The target was a DUF460 domain-containing protein from Archaea.

Target sequence: MDKLTIIGIDPGTTKSYAVLDLNGNILEVKSSKKLDASKITNNVFKFGKPVLIGTDVKKVPNFVEKIASGLGAKVFKPQTDLQSKHKSRLVKKFLKKRNIEINNKHENDALISAILAYKSIKPLLNKIENKYSNLNTDEIKNLVLKENINIKQAISMIPD

Starting minibinder sequence: MSAVDEILTLLLVNGLSEENAKELAARWDKLSDENKKRFYEEIDNGKVAVGEFKEFMKEFEASQ

All structures and shifts in binding were computational predictions, and none was measured.

## Mutant 1: D44E

Binder D44, in helix 3, lay against target K122, formed a salt bridge with it and made a backbone hydrogen bond to target N126. Computed binding after D44E was essentially unaltered, and the starting design remained the parent sequence. E44 kept the hydrogen bond but lost both interactions with K122, suggesting that they contributed little.

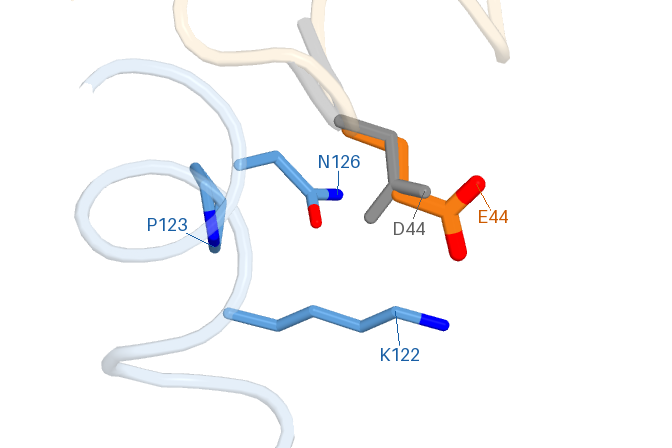
D44E beside target K122, P123 and N126, with the old side chain gray, the new one orange and target residues blue. The close-ups each come from a single predicted structure, whose polar contacts are dashed; the text goes by what most predictions agree on, which may be fewer bonds.

## Mutant 2: V13H/G15A

Binder V13, in helix 1, nestled against target F76, L116, K119 and S120, while loop residue G15 made a backbone hydrogen bond to target Q79. By the model's reckoning, V13H/G15A was a far weaker binder than the parent sequence. No reliable binding arrangement emerged. A larger, polar histidine may have suited the largely nonpolar patch poorly, although its effect could not be separated from that of G15A.

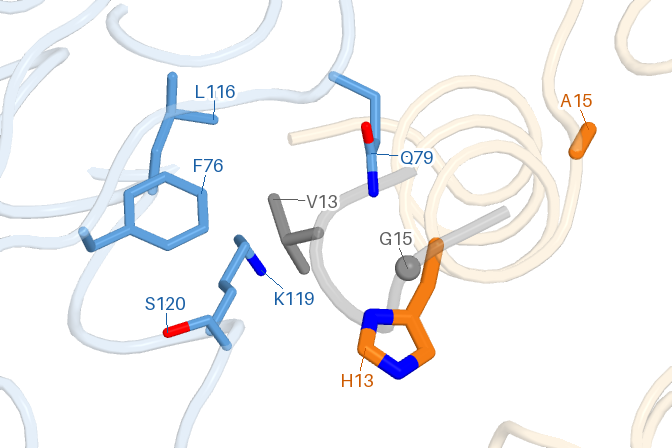
V13H/G15A overlaid on the parent pose, with target F76, Q79, L116, K119 and S120.

## Mutant 3: G46W

Binder G46, in the loop after helix 3, only grazed target P123 and K127. Predicted affinity following G46W turned out much lower. The model could not place the mutant with confidence. The bulky indole may have crowded the target helix, or the loop may have needed backbone angles most accessible to glycine.

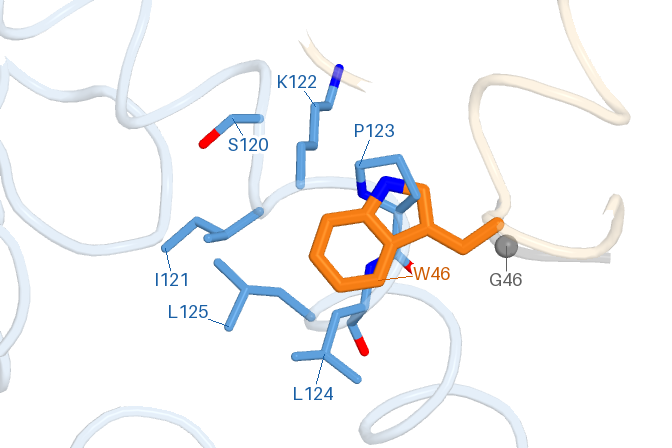
G46W overlaid on the parent pose, with target residues S120 through L125.

## Mutant 4: K47Y

Binder K47, in the same loop, had no consistent partner on the target. For K47Y, the computation gave much tighter binding, and this mutant became the parent sequence. Y47 rested against target N126, and the binder shifted position. Binder T9 gained packing against target H86 and R89 and a hydrogen bond to R89. Meanwhile, binder D5 lost its contact with H86 and salt bridge to R89, and binder E6 no longer packed against target K93. The flat ring probably offered N126 a better surface than a flexible lysine did, favoring the new arrangement.

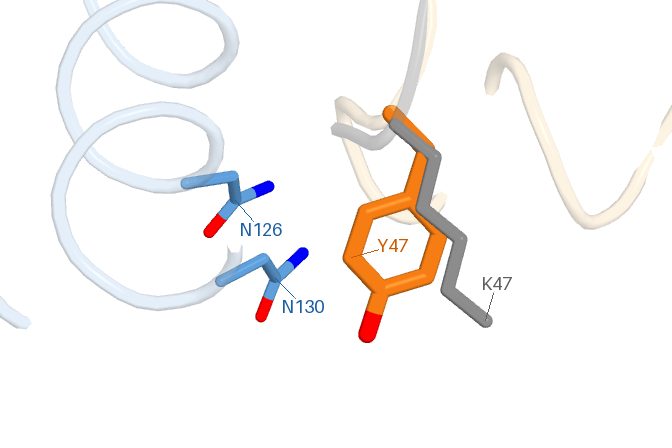
K47Y with target N126 and N130, the earlier binder superposed on the mutant pose.

## Mutant 5: M1Y/G46F

Binder M1, at the amino terminus, leaned on target R89, and binder G46 now made a backbone hydrogen bond to target N126. The model rated M1Y/G46F a much weaker binder than the parent sequence. Its placement on the target was uncertain. The resemblance to G46W pointed to aromatic bulk at position 46, but M1Y may also have contributed.

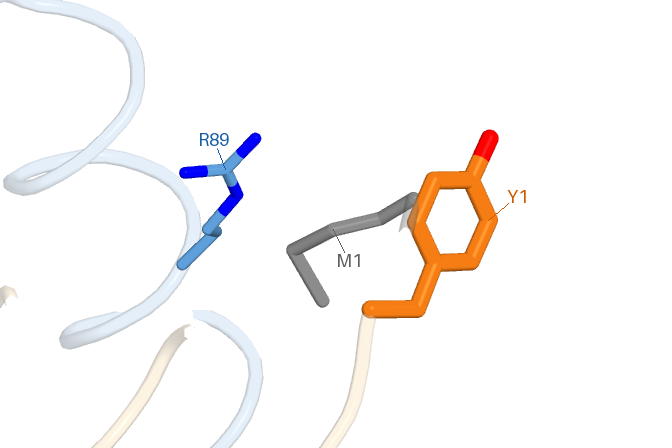
M1Y overlaid on the parent pose, with target R89.

## Mutant 6: D44G/V48A

In the parent sequence, binder D44 now formed a salt bridge with target K93, while loop residue V48 brushed target P123. Modelled affinity following D44G/V48A fell sharply. No dependable complex was obtained. Glycine removed the charge that paired with K93 and could have loosened helix 3, while alanine reduced the loop's nonpolar bulk. Either change might have been responsible.

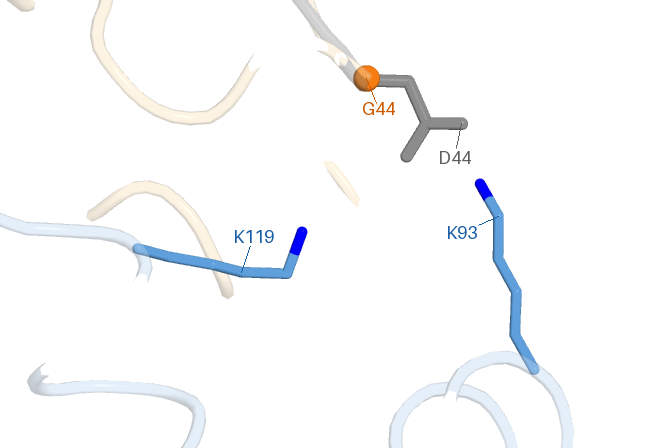
D44G overlaid on the parent pose, with target K93 and K119.

## Mutant 7: E18Q/A49M

Binder E18, in helix 2, made marginal contact with target T80 and Q83, as loop residue A49 did with target P123. Much weaker binding was computed for E18Q/A49M. Q18 still skimmed T80, and M49 settled against target P123 and L124. The added nonpolar contact did not explain the decline, and neither change was tested alone.

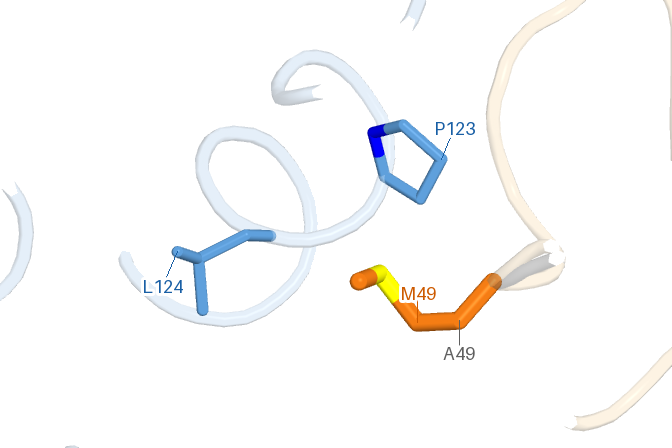
A49M with target P123 and L124.

## Mutant 8: N45L/G46E

Binder N45, at the end of helix 3, and its neighbor G46 both made backbone hydrogen bonds to target N126. According to the model, N45L/G46E bound far more weakly than the parent sequence. The mutant had no well-defined position on the target. Backbone hydrogen bonds depend on local shape, so the new side chains may have disturbed them indirectly by reshaping the turn out of the helix.

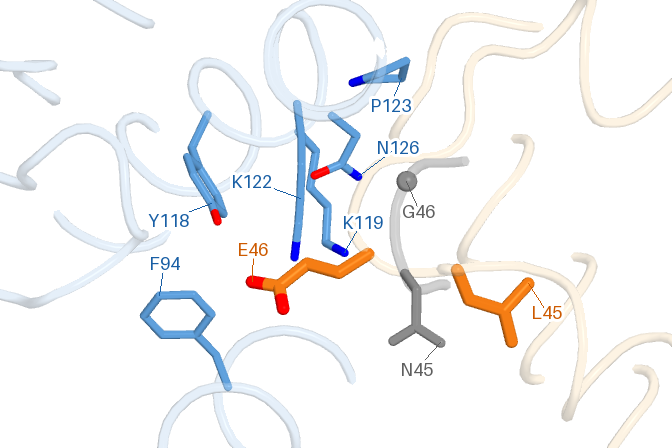
N45L/G46E overlaid on the parent pose, with target F94, Y118, K119, K122, P123 and N126.

## Mutant 9: N20D/E34K

Neither binder N20, in helix 2, nor E34, in helix 3, touched the target consistently. Predicted affinity following N20D/E34K turned out higher, and both changes joined K47Y in the parent sequence. D20 and K34 also lacked steady partners on the target, so the contacts offered no explanation. An indirect effect on the binder's fold or charge distribution was possible, with neither change credited individually.

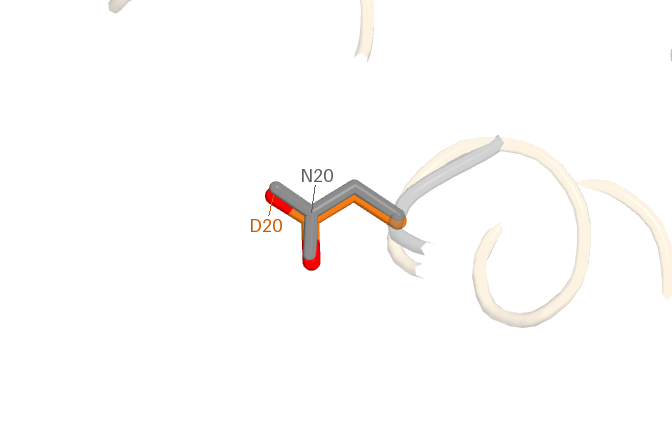
N20D, with no target residue near enough to be drawn.

## Mutant 10: D5E/Y47K

Binder D5, in helix 1, only just reached target R89, while binder Y47 lay against target N126. The calculation for D5E/Y47K gave much weaker binding. E5 contacted target H86 and R89 and formed a salt bridge with R89, but K47 found no lasting partner. The binder shifted: its E6 again paired with target K93 and its V13 met target F76, while its T9 and L12 lost packing against H86. This partial return to the starting arrangement implicated the loss of tyrosine, consistent with the result for K47Y alone.

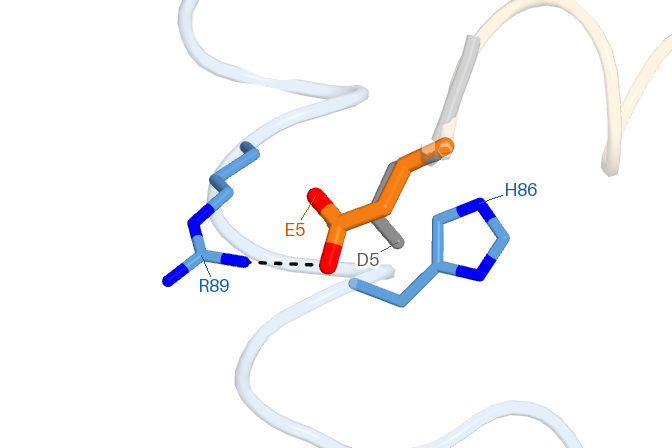
D5E with target H86 and R89, the parent binder superposed on the mutant pose.

## Mutant 11: Y47P

Y47P replaced the binder ring that rested on target N126 with proline. By the model's reckoning, this mutant was a far weaker binder than the parent sequence. It could not be positioned reliably. Proline may have strained the loop, but lysine had also fared poorly here, making the missing aromatic surface the simplest shared explanation.

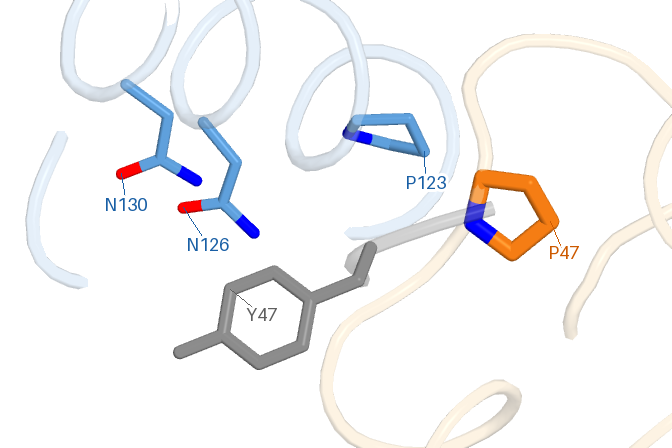
Y47P overlaid on the parent pose, with target P123, N126 and N130.

## Mutant 12: L16S

Binder L16, in the loop between helices 1 and 2, made only glancing contact with target Q79. Expected affinity following L16S was much lower. The prediction settled on no convincing complex. Such a light contact seemed insufficient to explain the loss, so leucine may instead have supported the binder's own hydrophobic core in a way that small, polar serine could not.

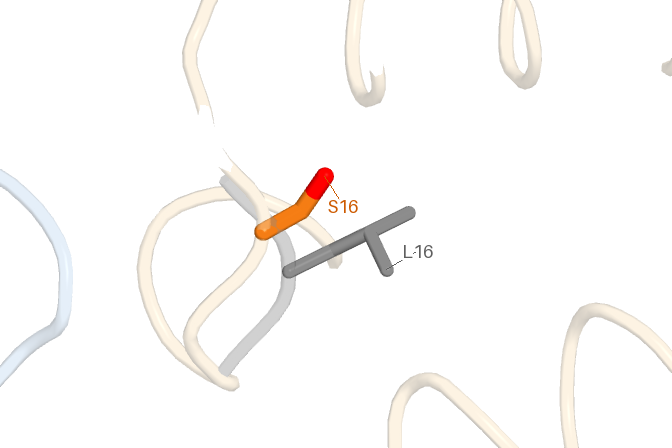
L16S overlaid on the parent pose, with no target residue within drawing range.

## Mutant 13: V13F/E18K

Binder V13 now sat against target L90, L116 and K119, and binder E18 lightly touched target T80 and Q83. Computed binding for V13F/E18K was far weaker. The bound arrangement was left unresolved. Phenylalanine may have been too large for the space that valine occupied, although the charge reversal at position 18 could also have mattered.

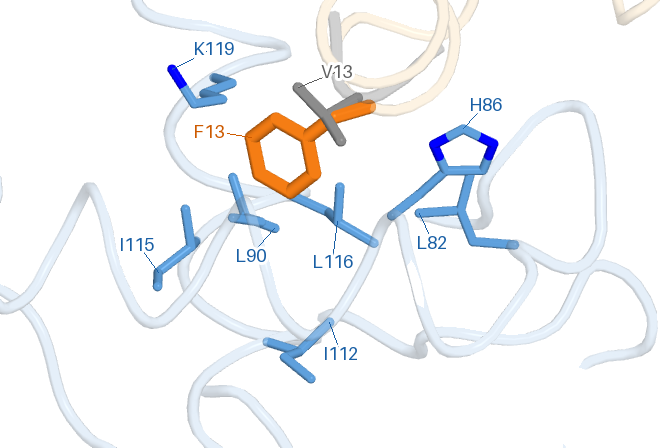
V13F overlaid on the parent pose, with target residues including H86, L90, L116 and K119.

## Mutant 14: A49N

Binder A49 lay at the fringe of the interface, scarcely meeting target P123. The model judged A49N a much weaker binder than the parent sequence. N49 made no persistent target contact, and the binder moved. Its D5 and E6 engaged target H86 and K93, respectively, while its T9 and L12 lost packing against H86. As with D5E/Y47K, this exchange accompanied a poorer prediction. A small residue at position 49 may have helped seat the loop beside P123.

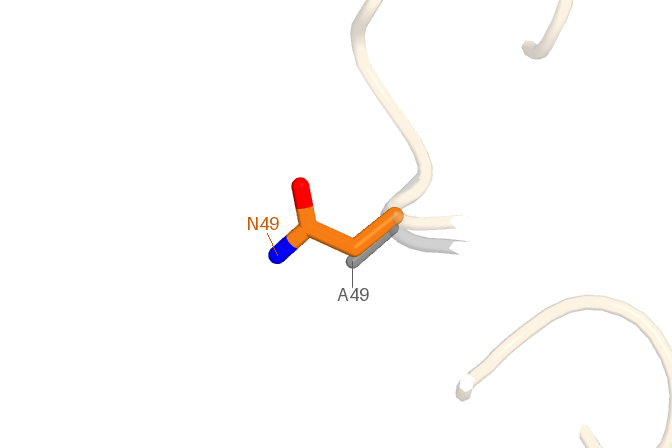
A49N, with the parent binder superposed on the mutant pose and no target residue near enough to be drawn.

## Mutant 15: M1Q

M1Q put a polar amide in place of the binder methionine that lay along target R89. Predicted affinity turned out about the same, and the parent sequence was retained. Q1 had no regular contact with the target, which suggested that the terminal contact with R89 was dispensable.

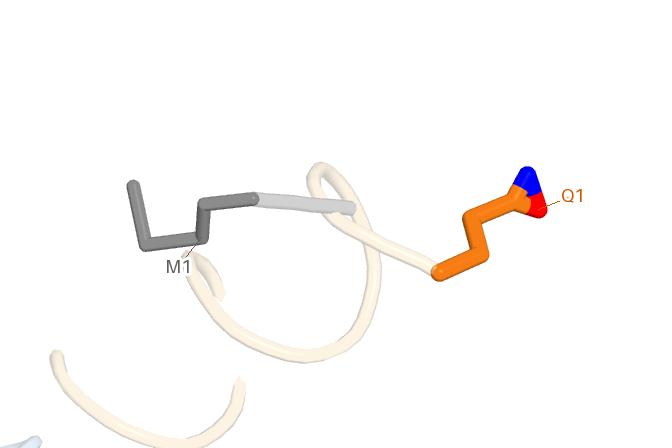
M1Q, with the parent binder superposed on the mutant pose and no target residue within drawing range.

## Mutant 16: L10N/N14V

Binder L10 and N14, both in helix 1, grazed target K93 and K119, respectively. For L10N/N14V, the computation gave much weaker binding. Both light contacts persisted, and binder D44 even gained a salt bridge to K119, so the contacts did not account for the result. Asparagine is more polar than leucine and favors helices less, so L10N might have unsettled helix 1, but it was not tested alone.

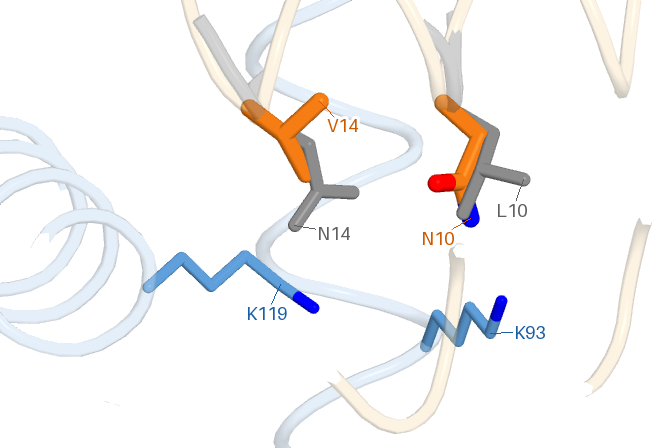
L10N/N14V with target K93 and K119.

## Mutant 17: E18D/G46N

Binder E18 skimmed target T80 and Q83, and binder G46 made a backbone hydrogen bond to target N126. In the model's estimate, E18D/G46N was a weaker binder than the parent sequence. D18 packed against T80 and hydrogen-bonded to it, while N46 kept the backbone bond and added contact with target K122 and P123. Binder V13, however, lost its packing against target K119. The new contacts may have come at the expense of the fit around V13.

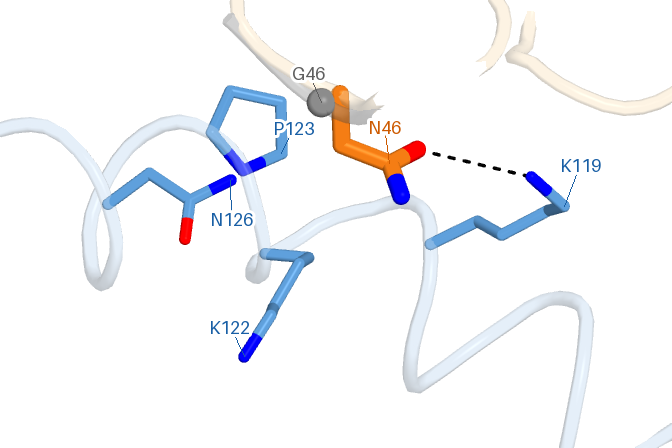
G46N with target K119, K122, P123 and N126.

## Mutant 18: D44N/G46D

D44N/G46D moved a negative charge from binder position 44, where it paired with target K93, to position 46, which had a backbone hydrogen bond to target N126. Modelled affinity turned out far lower. No trustworthy pose was found. Both this mutant and D44G/V48A removed the acid facing K93, hinting that the salt bridge mattered, although each also carried a loop change.

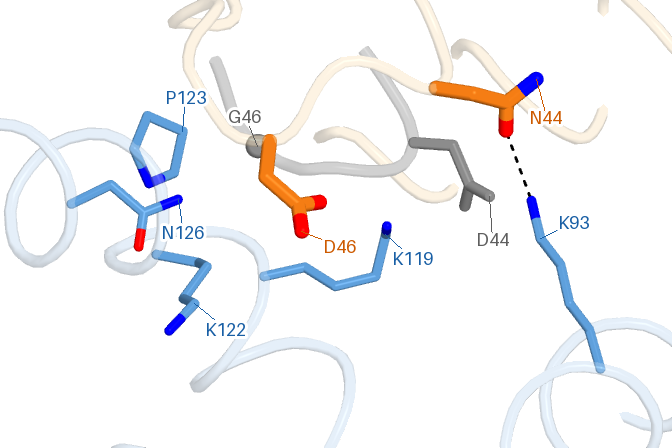
D44N/G46D with target K93, K119, K122, P123 and N126.

## Mutant 19: V13I

V13I added a methylene group to the binder side chain lodged against target L90, L116 and K119. Weaker binding was computed for this change. I13 retained L90 and K119 but lost L116, and binder L8 no longer packed against target H86. The site appeared to have little spare room, an inference consistent with the larger declines of the double mutants carrying histidine or phenylalanine here.

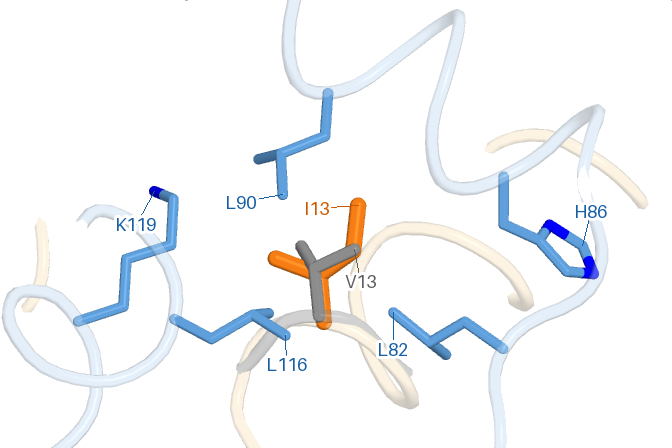
V13I with target L82, H86, L90, L116 and K119.

## Final design and predicted preferences

The best design was mutant 9, which carried N20D/E34K/K47Y relative to the start. It was predicted to bind far better than the starting minibinder, and its interface was modelled with confidence.

Final sequence: MSAVDEILTLLLVNGLSEEDAKELAARWDKLSDKNKKRFYEEIDNGYVAVGEFKEFMKEFEASQ

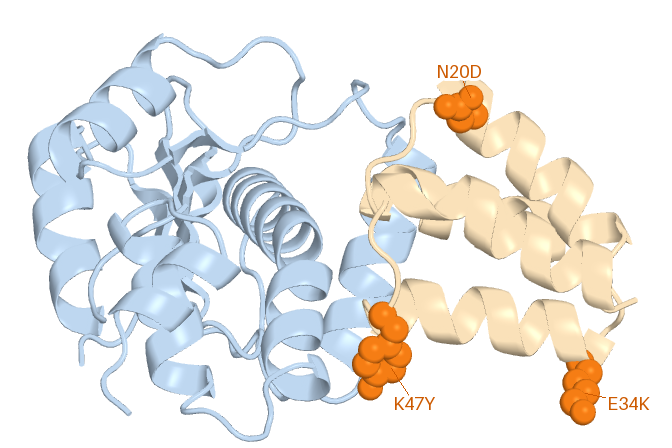
The whole final complex, with the target pale blue, the binder pale orange and the side chains of N20D/E34K/K47Y as orange spheres.

The predictions favored a binder that held the target in two regions. In binder helix 1, nonpolar L8 and L12 lay against target H86, and the small hydroxyl-bearing T9 hydrogen-bonded to and packed against target H86 and R89. Position 13 called for a compact hydrophobic side chain facing target L90, L116 and K119, with valine the best of those tried.

In helix 3 and the following loop, binder Y40 and acidic D44 engaged target K93 through a hydrogen bond and a salt bridge, respectively. Binder N45 and G46 made backbone hydrogen bonds to target N126, and aromatic Y47, the clearest single gain, packed against that same residue. The predictions also preferred leucine at binder position 16, alanine at 49 and the D20/K34 pair, while position 1 accepted glutamine.

The modelled results argued against enlarging binder residues 13, 46 or 49, losing the ring at 47, and making L16 polar. Less certainly, because only double mutants tested them, they disfavored removing the charge at 44 or replacing L10. Extra contacts and salt bridges were not enough to improve predicted binding, particularly when they came at the cost of helix 1 packing.